# Fitting antibody loops to a putative pterin-4-alpha-carbinolamine dehydratase

An exposed surface that mixes carboxylates, bare backbone and nonpolar side chains poses a chemical problem: a binder must replace the water around the polar groups while fitting closely against the rest. Here that surface spans helices, strands and loops of a putative pterin-4-alpha-carbinolamine dehydratase from a Nitriliruptorales bacterium. Every structure and every effect on binding below is computed, not measured.

Target sequence: MTDELNPDALHKALNELNGWSGTKDGIHKTYRFTDADLARAFVDRVSTLADQMNHHPDVSVDGGTVELLLVTHSAGGVTQKDLDLATRIDTGEAHGDANPDNPAAGRGDA

Starting antibody Fv: VH: EVQLVESGGGLVRPGRSLRLSCTVSGFGFRYLHPSWVRQAPGKGLEWISFITSKPNGGTKEYAASVKGRFTISRDDSKNIAYLQMNSLKTEDTAVYYCTRQRRSLPRRSIKYILDVWGQGTTVTVSS VL: DIQMTQSPSSLSASVGDRVTITCRTSQDIGYGVAWYQQKPGKAPKLLIFDADSLQTGVPSRFSGSGSGTVFTLTISSLQPEDFAAYYCQQIVTVRATFGQGTRLEIK

Here is the predicted structure of the unmutated complex.
């Protein structure tokens, strides 16, 4: 597989995302919600976006905390699909902000 | 809060089969990566099997000690992971733990952390 | 597979003591070690991951250090509830590998 991003393209893309960090081996962001119901709603929304893209994150949930890890396993690294999903998660989840970095049902930390 | 509960342990004779279940409560089973770790009486911990979430490929791995005899599987509609144990040997006598493998990027490198454990179910293989 | 070797196999200590357990690996794994506590009849409990990161809810008297091939778990002031078995594990591959364990007993 040859569609993974080169290091310079990844660095530039991460600078344009809010609160995502990582390397060619994966990018991640942690979201902290005040309760588990908000975390559940966020994970459901992420799952819906991932289904639409046929591209899924690695998701870890503990109480109100959700950690997302994005990597394209078939490509052996981070690809544009990972960045597109990160962007959709960031832009589809907030209300009222011009450049949101958290879900509509809760606030993510970066 | 994610909780894992194992069931299906018991006393069986060598050569027979047994199926263990790991029932997961809480939400998020769709993205959960179950593992099985066993501990023989008086001994240490031995990882034996792993399955990824279906969105991440449903990929299975086995320790050499059980490969070809044990099969891991999952039923996402019931939030259960299974360990089918065939051709059981006395050496398979152990407490079997179900655990969650969490993937994260501490120091920006992927790590595979067993962070949630069930209480275990005991399997005794005896003549 | 990456081999993990713990020392000592067992040790006796008194409440208030400082204890150290060592884990050696067969190859350089960076910081990729986790430490577990297991009390008699109970499941293992994650204490530390990635060499020195304390898991949420774990008392601060537990600490980890090391990199490469040698790692340590330290309990700075032993409490009665700390008498247990302790295991190291490599976390750099999906195929978990554990050390053989260290049994910590009360003197």

HC and LC denote the heavy and light chains, and numbering is sequential along each chain rather than by an antibody convention. The starting contacts come from the HC loops, with none from the LC. Each candidate is built on, and compared with, the best design so far, called the baseline.

## HC Y31Q, H33S, P55T and N56R

Predicted binding by this candidate falls far behind that of the baseline. In the starting design, HC Y31 in CDR-H1 rests against target S47, H56, P57 and V59, and HC H33 hydrogen-bonds to target D58. In CDR-H2, HC P55 lies against target H56, while HC N56 only grazes the surface.

The candidate has no reliable bound arrangement. Losing two aromatic rings may be costly, but no single mutation can be blamed.

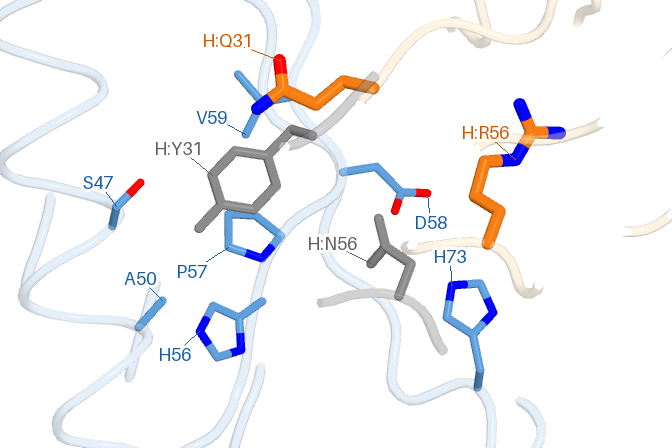
HC Y31Q and N56R near target S47, H56 and D58, with old side chains gray, new ones orange and target residues blue. Dashes in these pictures mark polar contacts in a single prediction; only those that persist from model to model count as bonds in the text.

## HC R30Y, P55S, R100Y and S104Y

I'd call this set a heavy loser for predicted binding. In the baseline, HC R30 hydrogen-bonds to target S47 and forms a salt bridge with target D51, both on a helix. HC R100, in CDR-H3, hydrogen-bonds to the backbone of target V61. Tyrosine supplies neither arginine's charge, a plausible reason why no convincing complex emerges. However, the HC P55 contact and the marginal HC S104 change too.

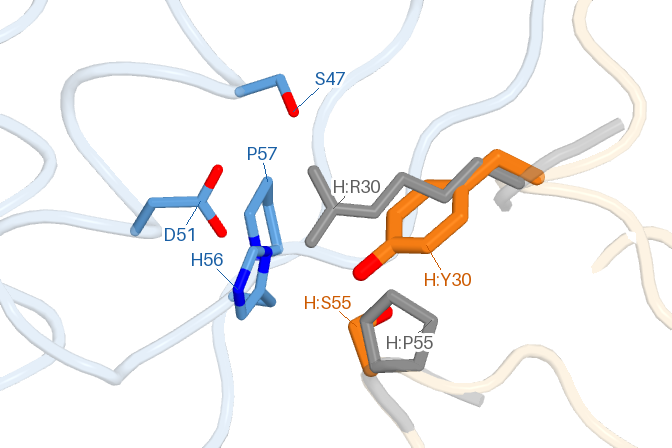
HC R30Y and P55S laid onto the baseline pose, near target S47, D51 and H56.

## HC I110K

Adding I110K should leave binding about the same. The CDR-H3 isoleucine only brushes target D25, whereas lysine lays its chain against target L69. Meanwhile, HC Y31 loses contact with target P57, and HC L105 with target I27. The gain and losses may cancel, and the isoleucine stays.

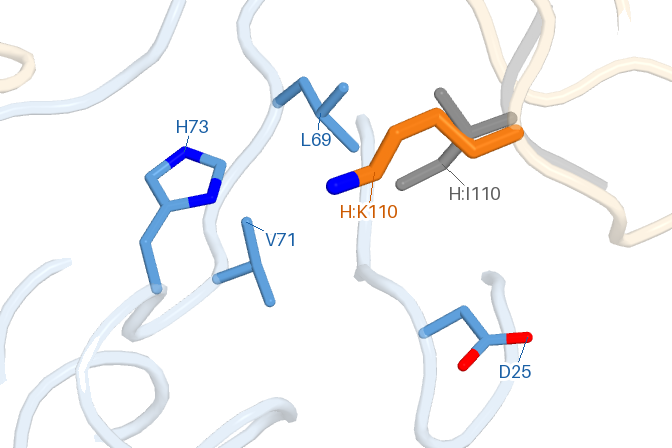
HC I110K near target D25, L69 and V71.

## HC N56K

Computed against the baseline, N56K is positive for binding. Asparagine scarcely reaches target H56, P57 and D58. The longer lysine hydrogen-bonds to the backbone of target H56, lies against target D58 and forms a salt bridge with it. A flexible amine suits this cluster of oxygen atoms, which probably outweighs HC Y31 losing touch with target P57. N56K enters the baseline.

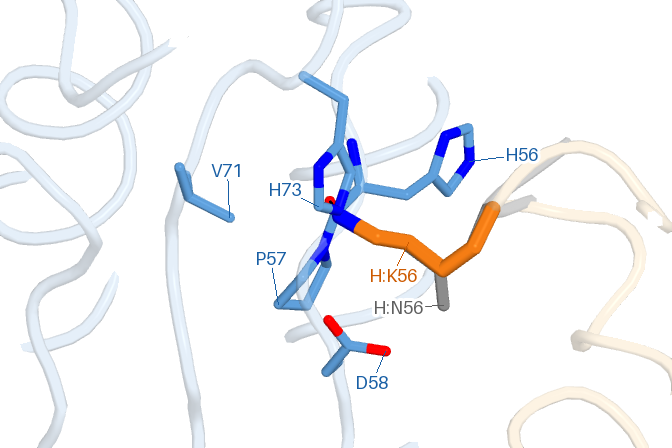
HC N56K beside target H56, P57 and D58.

## HC S104A

In the S104A candidate, the binder's predicted hold on the target is essentially unchanged. The CDR-H3 serine skims target E67, and alanine skims target L69. The hydroxyl seems to contribute little, and serine is retained.

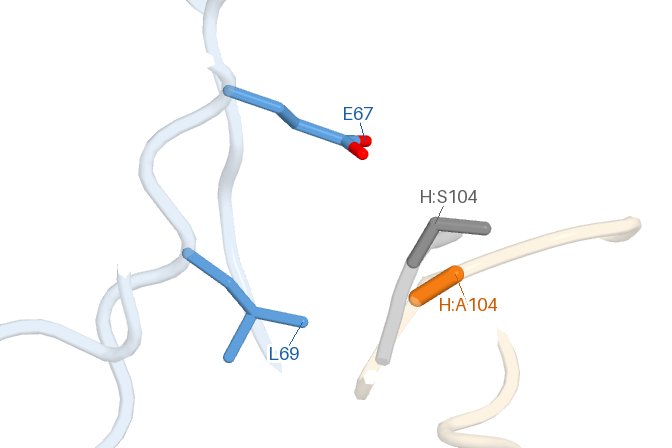
HC S104A near target E67 and L69.

## HC R30P

Predicted binding by the R30P candidate trails the baseline badly. Proline can replace neither the hydrogen bond to target S47 nor the salt bridge with target D51, and no dependable pose remains. This suggests that HC R30 is an anchor, although proline could also distort CDR-H1.

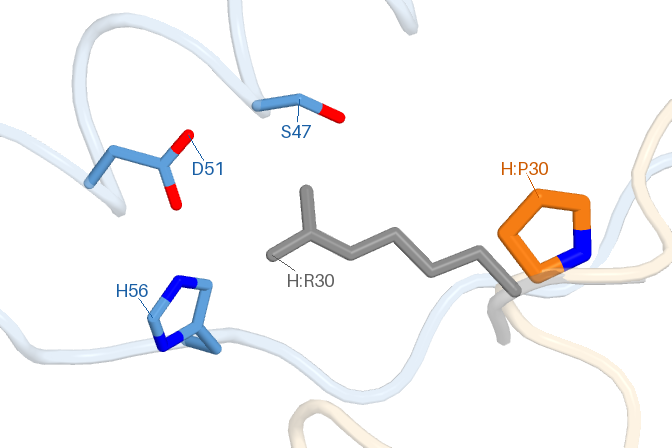
HC R30P near target S47, D51 and H56.

## HC P55Y, R102Y, R103N and R108H

I'd expect this combination to be a major loser for binding. In the baseline, HC P55 meets target H56. Along CDR-H3, R102 contacts target S60 and E67, R103 hovers near target D58, and R108 lies against target G22 and T23. The candidate cannot be placed with confidence. Removing so much positive charge opposite acidic strands may be responsible, as may the added bulk at HC 55.

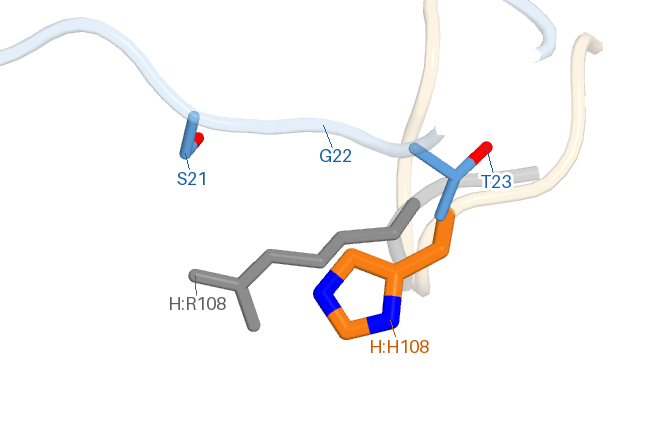
HC R108H laid onto the baseline pose, near target S21, G22 and T23.

## HC F27Y, Y31S, R103N and R108Y

Adding these mutations should make binding much weaker. HC F27 normally sits against target R40 and V43, while HC Y31 covers target V43, S47 and V59 and hydrogen-bonds to S47. The mutations put a hydroxyl on the first ring, remove the second and take two arginines from CDR-H3. No credible complex results. Disrupted packing on the helix is one possible cause among several.

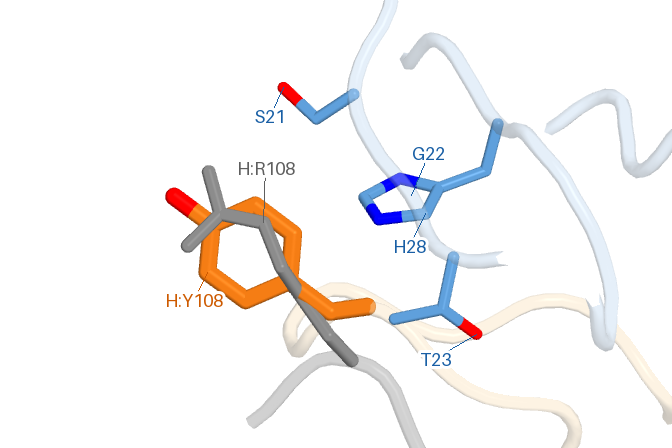
HC R108Y near target G22, T23 and H28.

## HC K56Y

Computed against the baseline, K56Y is strongly negative for binding. Lysine's salt bridge with target D58 and hydrogen bond to the target H56 backbone give way to an uncertain pose. Since the small, neutral asparagine is tolerated here, lost charge alone is an unlikely explanation. The rigid ring may simply not fit, and lysine stays.

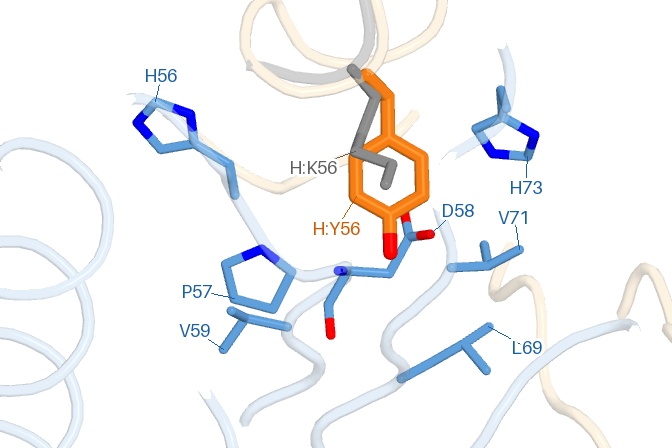
HC K56Y laid onto the baseline pose, near target H56, P57 and D58.

## HC R108G

With R108G, the binder's modelled hold on the target is stronger. Arginine leans on target G22 and T23, whereas glycine hydrogen-bonds to T23 through its own backbone. HC Y31 also gains a hydrogen bond to target H56. The loop apparently settles where its main chain can engage the strand. R108G is carried forward.

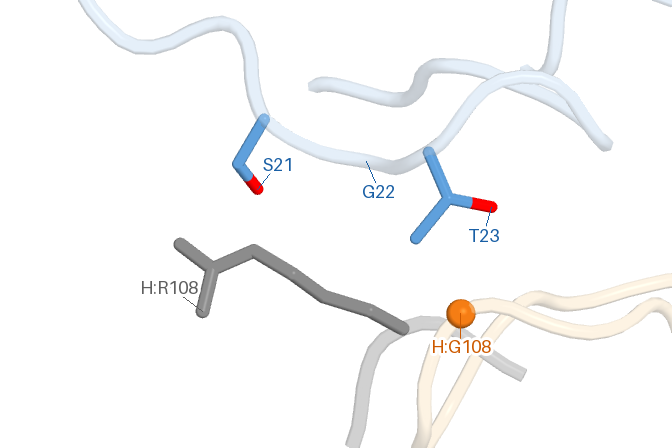
HC R108G beside target S21, G22 and T23.

## HC R100F

Predicted binding by the R100F candidate trails that of the baseline. Arginine donates a hydrogen bond to the backbone of target V61, but phenylalanine has no side-chain donor and finds no lasting contact. HC Y31 also loses its bond to target H56. A new hydrogen bond from HC R103 to target H73 evidently does not compensate, so HC R100 remains.

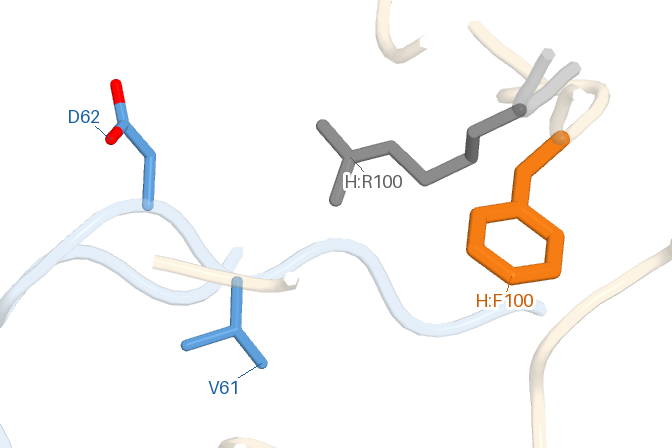
HC R100F near target V61 and D62.

## HC P55G, L105E, G108W and S109D

I'd call this group a large loser in predicted binding. In the baseline, HC L105 nestles against target G26, I27, H28 and L69, HC G108 bonds to target T23, HC P55 touches target H56, and HC S109 grazes target D25. The candidate has no well-defined pose. Two new carboxylates facing an acidic target could be at fault, but so could the bulky tryptophan or a loosened CDR-H2.

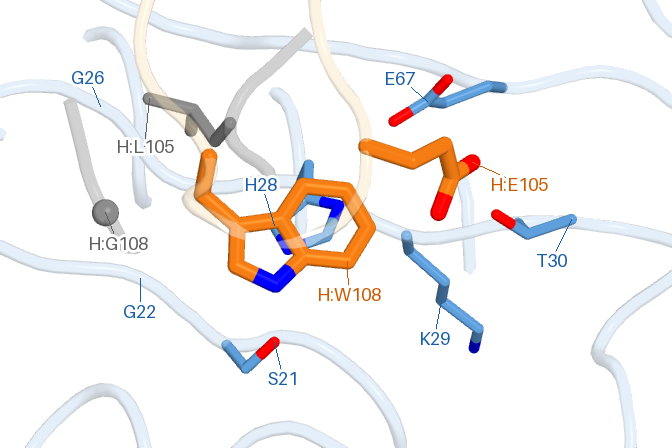
HC L105E and G108W laid onto the baseline pose, near target G22, G26 and H28.

## HC R102K, R103P, S104L and G108K

Adding these CDR-H3 mutations should make binding tighter. HC K102 keeps arginine's contact with target S60 and forms a salt bridge with target E67, a pairing that R102 has lost by this stage. HC P103 rests on target D58 as arginine does, and HC L104 only skims target L69. HC K108 preserves the backbone bond to target T23 and adds packing there, while HC L105 lets go of target I27 and L69.

The salt bridge and a proline-stiffened loop are plausible contributors, though neither is isolated. All four mutations enter the baseline.

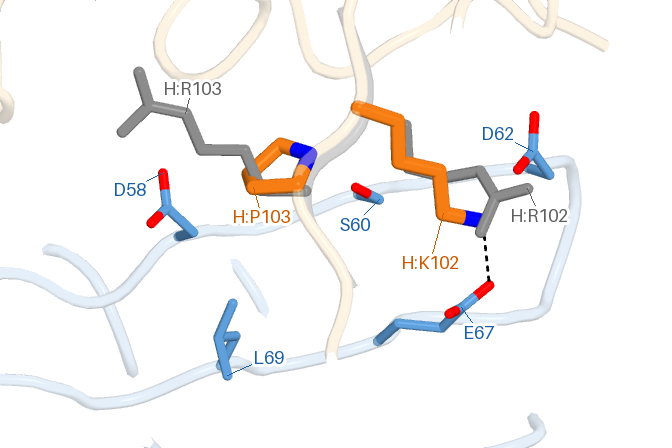
HC R102K and R103P near target D58, S60 and E67.

## HC K108G

Computed against the baseline, K108G is flat for binding. Glycine keeps the backbone hydrogen bond to target T23 but gives up lysine's packing, and HC L105 regains target I27 and L69. The shared backbone bond seems to matter more than the side chain, and the preceding gain probably comes from HC 102 to 104. Lysine is retained.

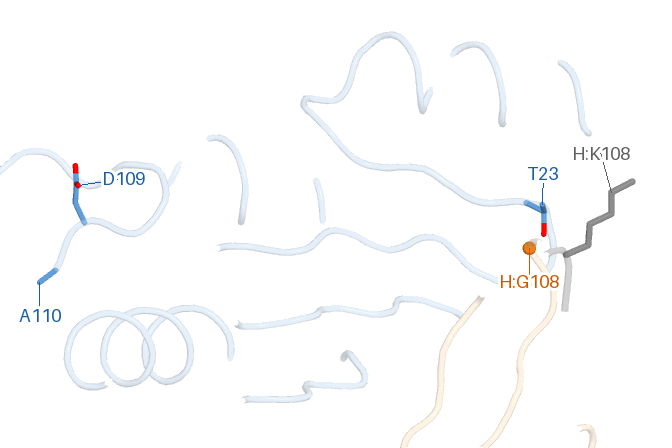
HC K108G near target T23.

## HC P34L and Q101I

In this candidate, the binder's predicted hold on the target is stronger. Neither HC 34 in CDR-H1 nor HC 101 in CDR-H3 steadily touches the target, before or after mutation. Elsewhere, HC F27 gains target A39, and HC K56 gains target P57 while losing its salt bridge with target D58. These contacts do not clearly explain the gain, which may reflect reshaped loops. Both mutations are kept.

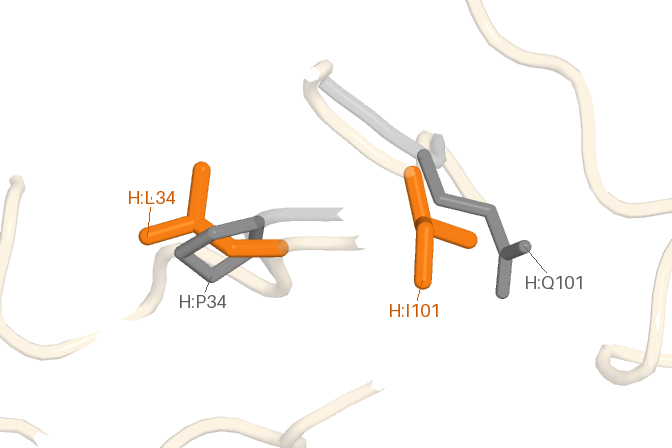
HC P34L and Q101I, with no target residue close enough to be drawn.

## The resulting design

The best design carries HC P34L, N56K, Q101I, R102K, R103P, S104L and R108K. Its modelled interface is confident, and its predicted binding is far better than that of the starting Fv.

Final sequence: VH: EVQLVESGGGLVRPGRSLRLSCTVSGFGFRYLHLSWVRQAPGKGLEWISFITSKPKGGTKEYAASVKGRFTISRDDSKNIAYLQMNSLKTEDTAVYYCTRIKPLLPRKSIKYILDVWGQGTTVTVSS VL: DIQMTQSPSSLSASVGDRVTITCRTSQDIGYGVAWYQQKPGKAPKLLIFDADSLQTGVPSRFSGSGSGTVFTLTISSLQPEDFAAYYCQQIVTVRATFGQGTRLEIK

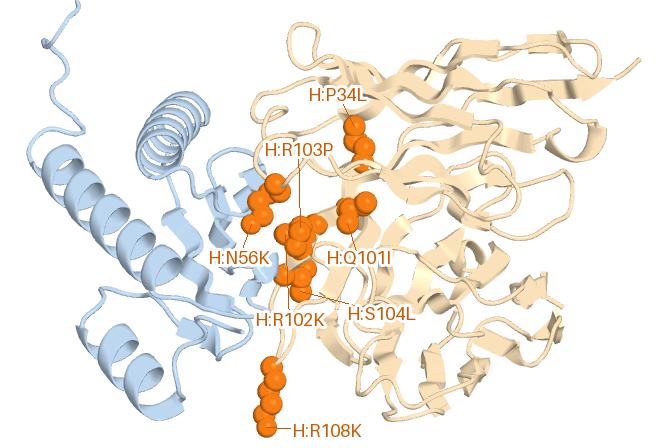
The final complex, with the target pale blue, the binder pale orange and side chains that differ from the start as orange spheres.

## What this target wants

The predictions favor long, positively charged hydrogen-bond donors at the polar sites. HC R30 serves target S47 and D51, HC K56 the backbone of target H56, and HC R100 the backbone of target V61 and the carboxylate of D62. HC K102 pairs with target D62 and E67, though it is never tested alone. At HC 108, glycine or lysine permits a backbone bond to target T23.

The favored designs also keep HC F27 and Y31 against the helical face, HC H33 bonded to target D58, HC P55 on target H56 and HC L105 on the strand around target G26 and H28. These positions change only in groups, so their individual importance is less certain. HC 104 and 110 tolerate some variation, and noncontacting HC 34 and 101 are favored as a hydrophobic pair.

The predictions argue against proline at HC 30, tyrosine at HC 56 and phenylalanine at HC 100. More tentatively, they discourage added negative charge in CDR-H3, where HC D115 already lies close to target D62.